Target, DNA ligase D 3'-phosphoesterase domain-containing protein from a Candidatus Aenigmatarchaeota archaeon: MPEKKKIFVVHDHRSKQHHFDFRLQWKGSLKSWAIPKKIDPKNLTSRKLAIPTENHPLSYASFQGTIQEGYGKGTVKIWDSGEWEPISLKENKWVFTLKGKRLKGTFVLVRFPAGWLFFKKKS

Starting nanobody binder, numbered sequentially: QVQLQESGGGLVQPGGSLRLSCAASGSISDSSELGWYRQAPGKQRELVAAIKPGKGRAYADSVKGRFTISRDNAKNTVYLQMNSLKPEDTAVYYCTAWENTTADTYWGQGTQVTVSS

Computed backbone of the complex, before any changes:
Amino acid sequence: MPEKKKIFVVHDHRSKQHHFDFRLQWKGSLKSWAIPKKIDPKNLTSRKLAIPTENHPLSYASFQGTIQEGYGKGTVKIWDSGEWEPISLKENKWVFTLKGKRLKGTFVLVRFPAGWLFFKKKS
Amino acid sequence: QVQLQESGGGLVQPGGSLRLSCAASGSISDSSELGWYRQAPGKQRELVAAIKPGKGRAYADSVKGRFTISRDNAKNTVYLQMNSLKPEDTAVYYCTAWENTTADTYWGQGTQVTVSS
Repeated sequence: MPEKKKIFVVHDHRSKQHHFDFRLQWKGSLKSWAIPKKIDPKNLTSRKLAIPTENHPLSYASFQGTIQEGYGKGTVKIWDSGEWEPISLKENKWVFTLKGKRLKGTFVLVRFPAGWLFFKKKS
Repeated sequence: QVQLQESGGGLVQPGGSLRLSCAASGSISDSSELGWYRQAPGKQRELVAAIKPGKGRAYADSVKGRFTISRDNAKNTVYLQMNSLKPEDTAVYYCTAWENTTADTYWGQGTQVTVSS
């Protein structure tokens, strides 16, 4: 029985604090991190702060629109999306592939005292 | 176990209004995300509006300013007020509940909305 493909999405969230939301399908929901710095497709190997945020339903992956109240007030657009595959998932370090339109290759999320670091692995 | 039942769909002229209701049976936590999705013929199901307790209300660009989602906790019911309806709003509308603690998603059976002159 073929294993179901896992999706990822990156939302461009233009709120009071403009940020990117990196979301991975994991165990029935979208496991999410906020990335306050711009994700630059031309410089993916530099380490970017990724702050864990609340999970979201899987169906939120296709959302583009507006949040009208509360802390996330602003607009949300899909910046990238595609499939992801785990390579190694350890408590403090996730290594995985992304097959997006912009984010392609092997990426790392690694824990450090102030949160996580997100970056593309050098080939 | 949560069961969701939509009502209020029907045929309406362009520019008209409809109010969809979704009654929930069973236990829905106050932290659950409630929402409405729609699926037009030949298209993928899309999020129309959602209520996230403490986080505000999300609306798709295609319905912003025309649709309003609301929740009545006493009646365990979520509503979608649809104003200024367009033929492009024609779809089956589904109520959803996403239970934060279990990551379970519940779907209603859907209600047809048809906007036609």

Every complex here is modeled, so all binding outcomes are predictions rather than measurements.

## Mutant 1

What does Ala103Asn/Thr105Asp in the binder's CDR3 do to the starting design?

Prediction: The mutant ranks far higher and becomes the reference. Ala103 only grazed target Lys27, Gly28 and Ser29, whereas Asn103 packs against target Asn55 and hydrogen-bonds to it. Thr105 had no lasting contact, and Asp105 merely brushes target Pro57. The new amide bond may explain the gain, but neither swap is tested alone.

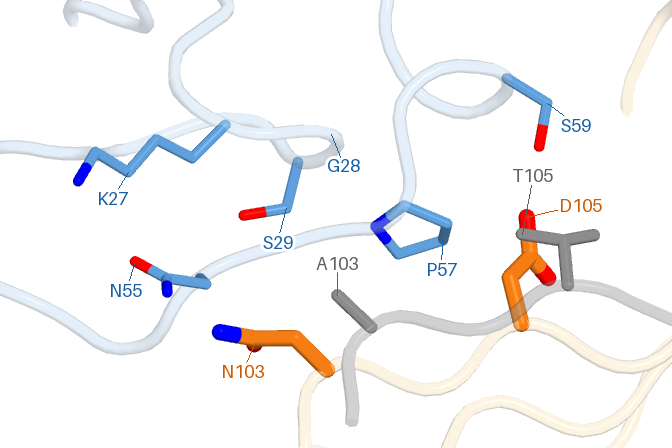
Ala103Asn/Thr105Asp near target Ser29, Asn55 and Pro57, with old side chains gray, new ones orange and target residues blue. Throughout, dashed lines are the polar contacts of just the one model drawn; the description keeps to bonds found in a majority of the models.

## Mutant 2

How does Lys52Leu/Asn100Val, in CDR2 and CDR3 respectively, compare?

Prediction: The pair is tolerated, ranking about level, and the reference stays. Position 52 trades a salt bridge with target Glu54 for hydrophobic packing on target Tyr60 and Ile67. Asn100 rested against Glu54, while Val100 only skims target Asn55. A gain and a loss may cancel.

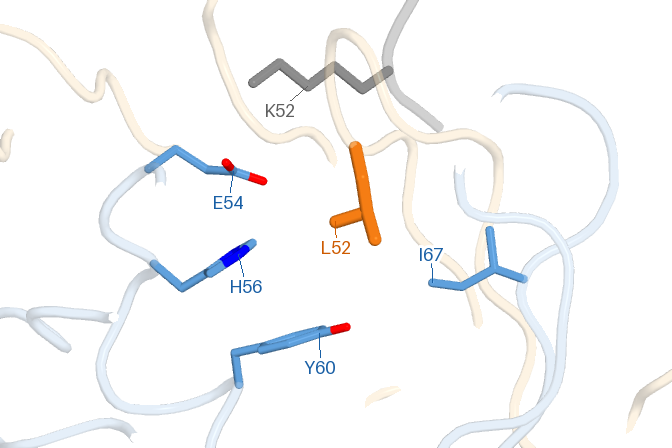
Lys52Leu beside target Glu54, Tyr60 and Ile67.

## Mutant 3

What follows from Arg57Leu in CDR2?

Prediction: The effect is negative. Leu57 makes backbone hydrogen bonds with target Gln68 and Glu69 and packs against the latter, but cannot form arginine's salt bridge to Glu69. That charge pairing probably matters.

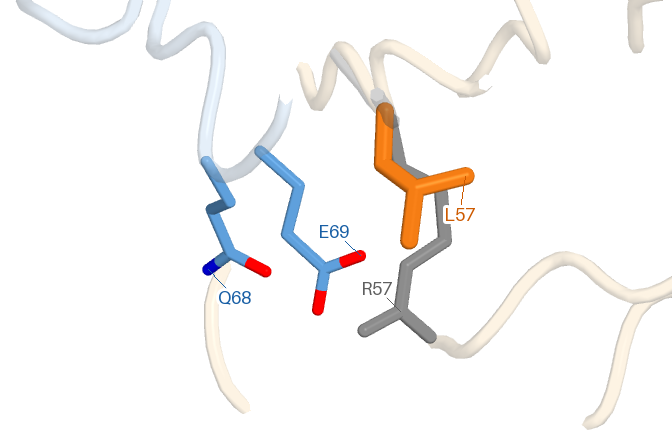
Arg57Leu beside target Gln68 and Glu69.

## Mutant 4

What about Arg57Leu/Trp98Phe, which also alters CDR3?

Prediction: The ranking hardly moves, and the reference stays. The salt bridge to target Glu69 disappears again, while Phe98 covers the same target residues as tryptophan: Ser29, Asn55, His56 and Pro57. Since Arg57Leu alone ranks lower, the smaller ring appears to compensate, though the contacts do not show how.

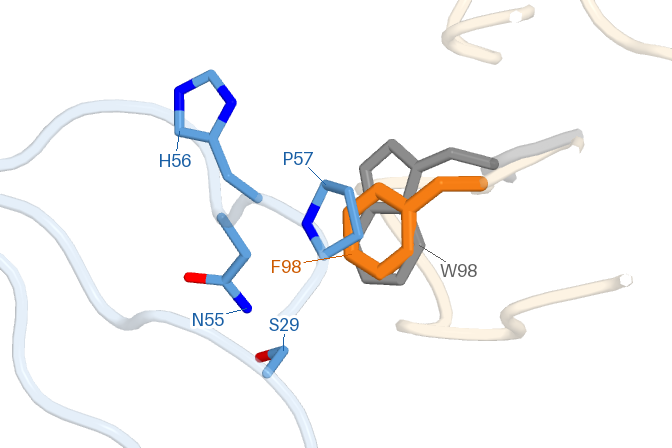
Trp98Phe against target Ser29, Asn55, His56 and Pro57.

## Mutant 5

How does Pro53Ile/Trp98Phe, in CDR2 and CDR3, fare?

Prediction: It is advantageous and becomes the reference. Neither proline nor isoleucine at 53 touches the target consistently. Phe98 keeps tryptophan's partners, and binder Asn103 gains packing on target Ser29. Mutant 4 hints that phenylalanine contributes, but isoleucine's share is unknown.

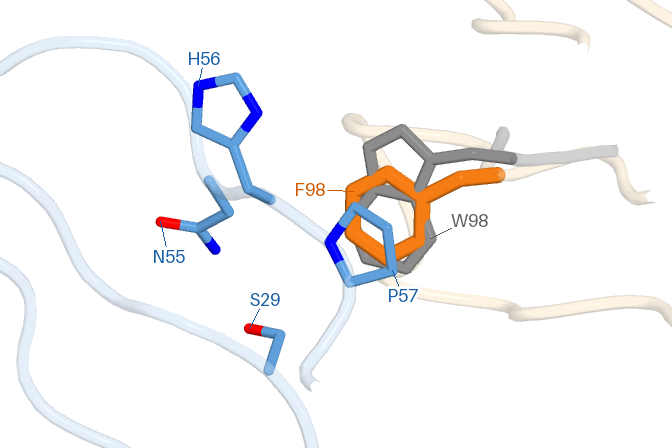
Trp98Phe beside target Ser29 and Asn55 through Pro57.

## Mutant 6

What does Arg57Leu/Asn100Val do to this reference?

Prediction: It ranks lower. Leu57 gives up the salt bridge to target Glu69. Val100 still packs on target Glu54, but its nonpolar side chain cannot make the hydrogen bond that Asn100 now has with the backbone of target Asn55. Either loss could contribute.

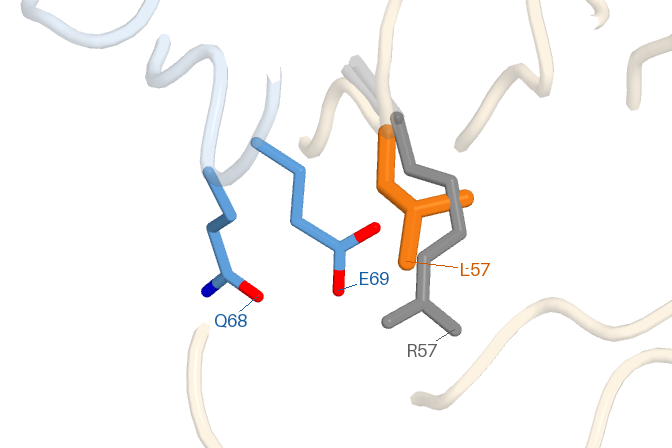
Arg57Leu near target Gln68 and Glu69.

## Mutant 7

How do the polar replacements in Arg57Asn/Asn100Tyr perform?

Prediction: Their joint effect is negative. Neutral Asn57 retains the backbone bond to target Gln68 but loses the bonds to Glu69. Tyr100 lies against target Glu54 and Asn55 without asparagine's hydrogen bond. Polarity alone seems unable to replace these specific interactions.

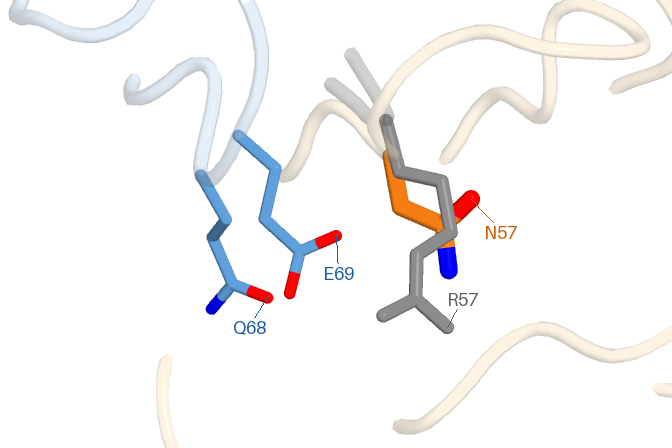
Arg57Asn beside target Gln68 and Glu69.

## Mutant 8

What happens with Glu33Gln/Asn100Val, which reaches into CDR1?

Prediction: The combination is damaging. Glu33 lightly touched target His56 and Pro57, and Gln33 is similarly marginal near target Pro57 and Tyr60. Val100 again forfeits the bond to target Asn55. That is the clearer loss, although removing the charge at 33 could also count.

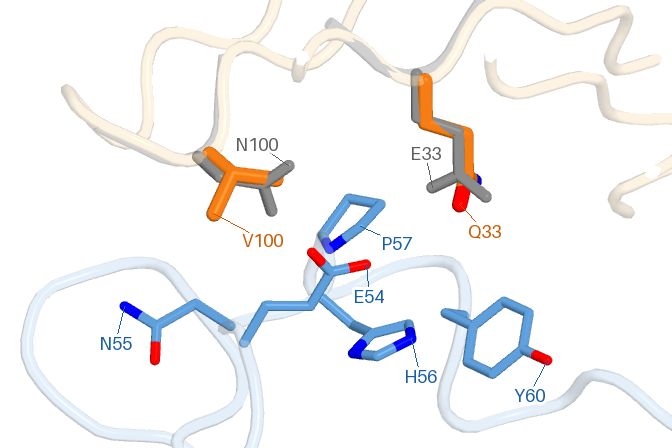
Glu33Gln/Asn100Val near target Glu54 through Pro57 and Tyr60.

## Mutant 9

Where does Tyr59Asp/Phe98Ile, in CDR2 and CDR3, rank?

Prediction: It falls far below the reference. Binder Tyr59 paired its backbone with target Thr66 and packed on target Gln68, while Phe98 covered the patch around target His56. The mutant cannot be placed reliably, so its contacts are unknown. Removing two aromatic rings plausibly costs too much packing.

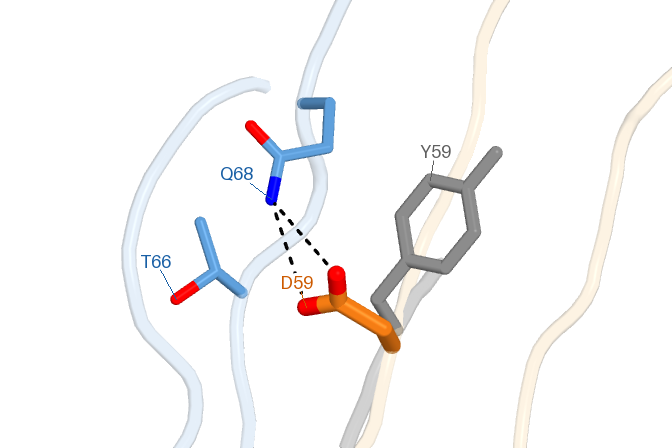
Tyr59Asp with target Thr66 and Gln68.

## Mutant 10

What comes of enlarging two CDR2 residues with Gly56Met/Tyr59Trp?

Prediction: The effect is strongly negative. Met56, like glycine, only grazes target Ile67 and Glu69, and Trp59 preserves tyrosine's contacts with target Thr66 and Gln68. These contacts do not explain the drop. The loop may need glycine's backbone freedom, but this is untested.

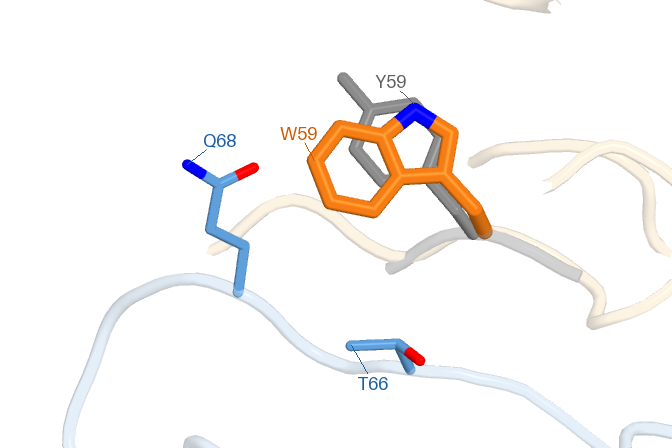
Tyr59Trp beside target Thr66 and Gln68.

## Mutant 11

How does Arg57Leu alone fare now that the binder carries Ile53 and Phe98?

Prediction: It ranks lower here too. Leucine keeps the backbone bond to target Gln68 and packs on target Glu69, but the salt bridge is gone. This repeat strengthens the case for a positive charge.

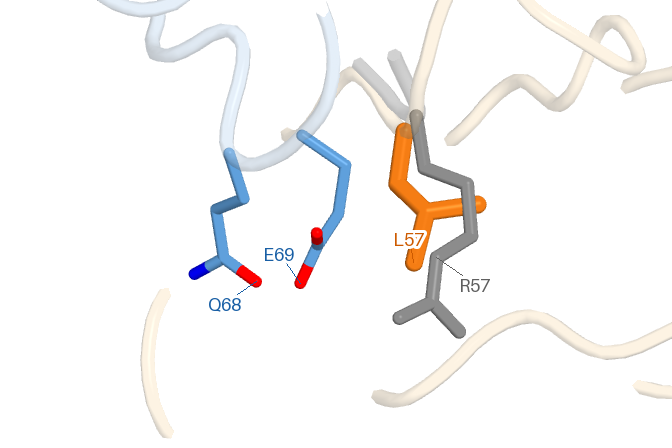
Arg57Leu next to target Gln68 and Glu69.

## Mutant 12

What is the effect of Glu33Gln/Phe98Leu?

Prediction: It is severely damaging. Glu33 had only slight contact with target His56 and Pro57, whereas Phe98 packed on both, plus Ser29 and Asn55. No dependable binding arrangement emerges. As in mutant 9, an aliphatic side chain may substitute poorly for the flat ring, though a second swap again clouds the cause.

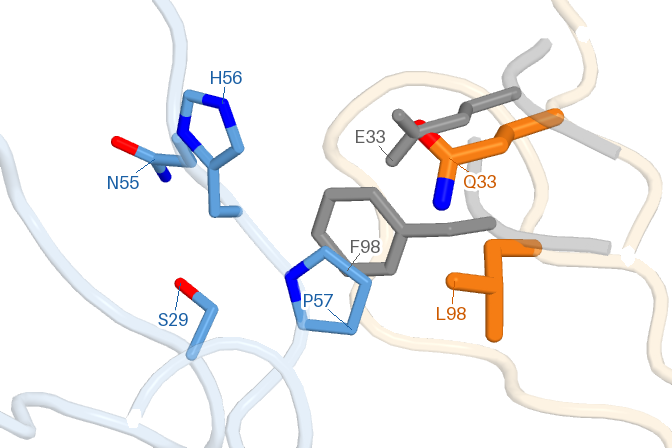
Glu33Gln/Phe98Leu with target Ser29, Asn55, His56 and Pro57.

## Mutant 13

What does Lys52Leu do by itself?

Prediction: The effect is positive, making this the reference. Leucine exchanges the salt bridge with target Glu54 for packing on target Ile67. Binder Glu33 gains a hydrogen bond to target His56, and binder Ile53 settles against Glu54, although a few contacts elsewhere lapse. Hydrophobic packing seems to suit this spot. In mutant 2, Val100 or the different background may have masked the benefit.

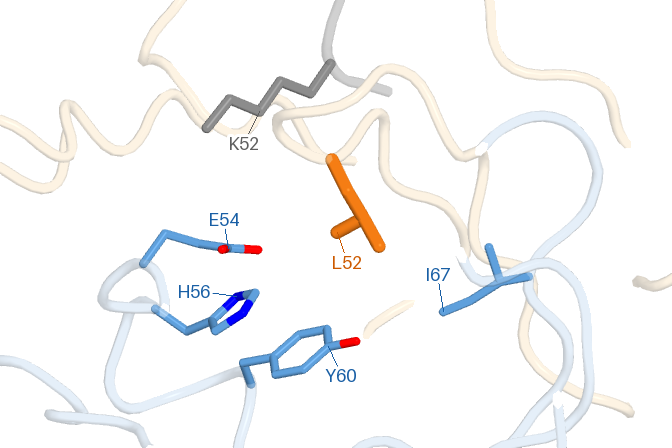
Lys52Leu among target Glu54, His56, Tyr60 and Ile67.

## Mutant 14

How does Glu33His/Tyr59Trp compare?

Prediction: The mutant ranks lower. His33 packs on target His56 but hydrogen-bonds to the target's Asn55 backbone instead. Trp59 keeps tyrosine's contacts and adds packing on target Thr66. Meanwhile, binder Leu52 shifts from target Ile67 to Tyr60, and binder Lys55 approaches target Arg23, a like charge. These rearrangements may outweigh the added packing.

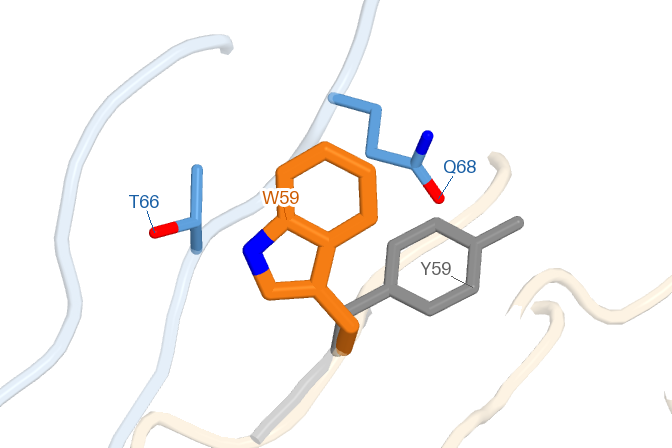
Tyr59Trp against target Thr66 and Gln68.

## Mutant 15

What results from Glu33His/Arg57Tyr?

Prediction: The pair is heavily damaging. His33 again trades the bond to target His56 for one to Asn55, and binder Lys55 again nears target Arg23. Tyr57 packs on target Glu69 without a salt bridge. The two lost interactions may compound each other.

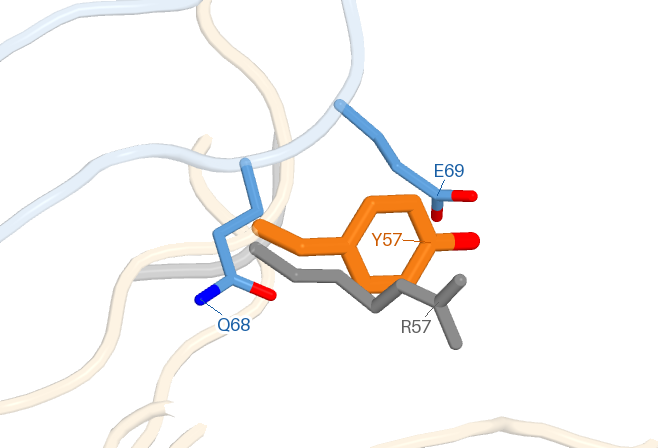
Arg57Tyr beside target Gln68 and Glu69.

## Mutant 16

How does Gly56Tyr/Phe98Gln fare?

Prediction: It ranks much lower. Gly56 lay lightly against target Ile67, Gln68 and Glu69, and Phe98 covered the patch around target His56. The model gives no trustworthy placement for the mutant. Added bulk at 56, loss of the ring at 98, or both could be responsible.

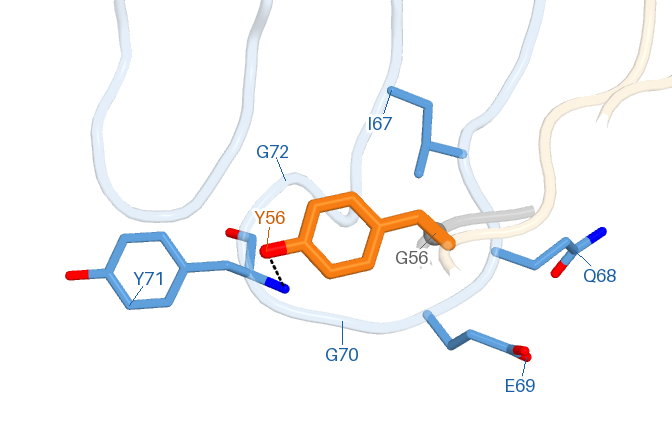
Gly56Tyr near target Ile67 through Gly72.

## What the predictions favor

Mutant 13 is the best design overall. It carries Lys52Leu/Pro53Ile/Trp98Phe/Ala103Asn/Thr105Asp, has a confidently modeled interface and ranks far above the start.

Final sequence: QVQLQESGGGLVQPGGSLRLSCAASGSISDSSELGWYRQAPGKQRELVAAILIGKGRAYADSVKGRFTISRDNAKNTVYLQMNSLKPEDTAVYYCTAFENTTNDDYWGQGTQVTVSS

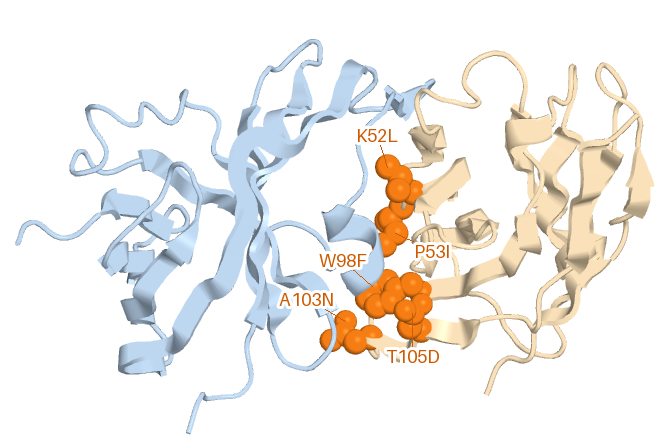
The final complex, with the target pale blue, the binder pale orange and side chains that differ from the start as orange spheres.

Against target Ser29 and Asn55 through Pro57, the predictions favor an aromatic ring at binder position 98, apparently phenylalanine over tryptophan. Around it they favor hydrogen-bonding side chains: Asn100 and Asn103 for target Asn55, and Glu33 for target His56. These preferences come from paired swaps, so individual contributions remain uncertain.

Along the target strand from Thr66 to Gln68, the modeled binder pairs backbones through positions 57 and 59. Single swaps support arginine at 57, opposite target Glu69, and hydrophobic leucine at 52, against target Ile67. Binder framework residues Tyr37, Leu47 and Lys64 also meet the target, at Ser59, Phe63 and Thr66 respectively, but are never varied.

The predictions argue against removing the charge at binder position 57 or the ring at 98. They also discourage enlarging Gly56 or replacing Glu33, Tyr59 or Asn100, although those changes appear only alongside other swaps.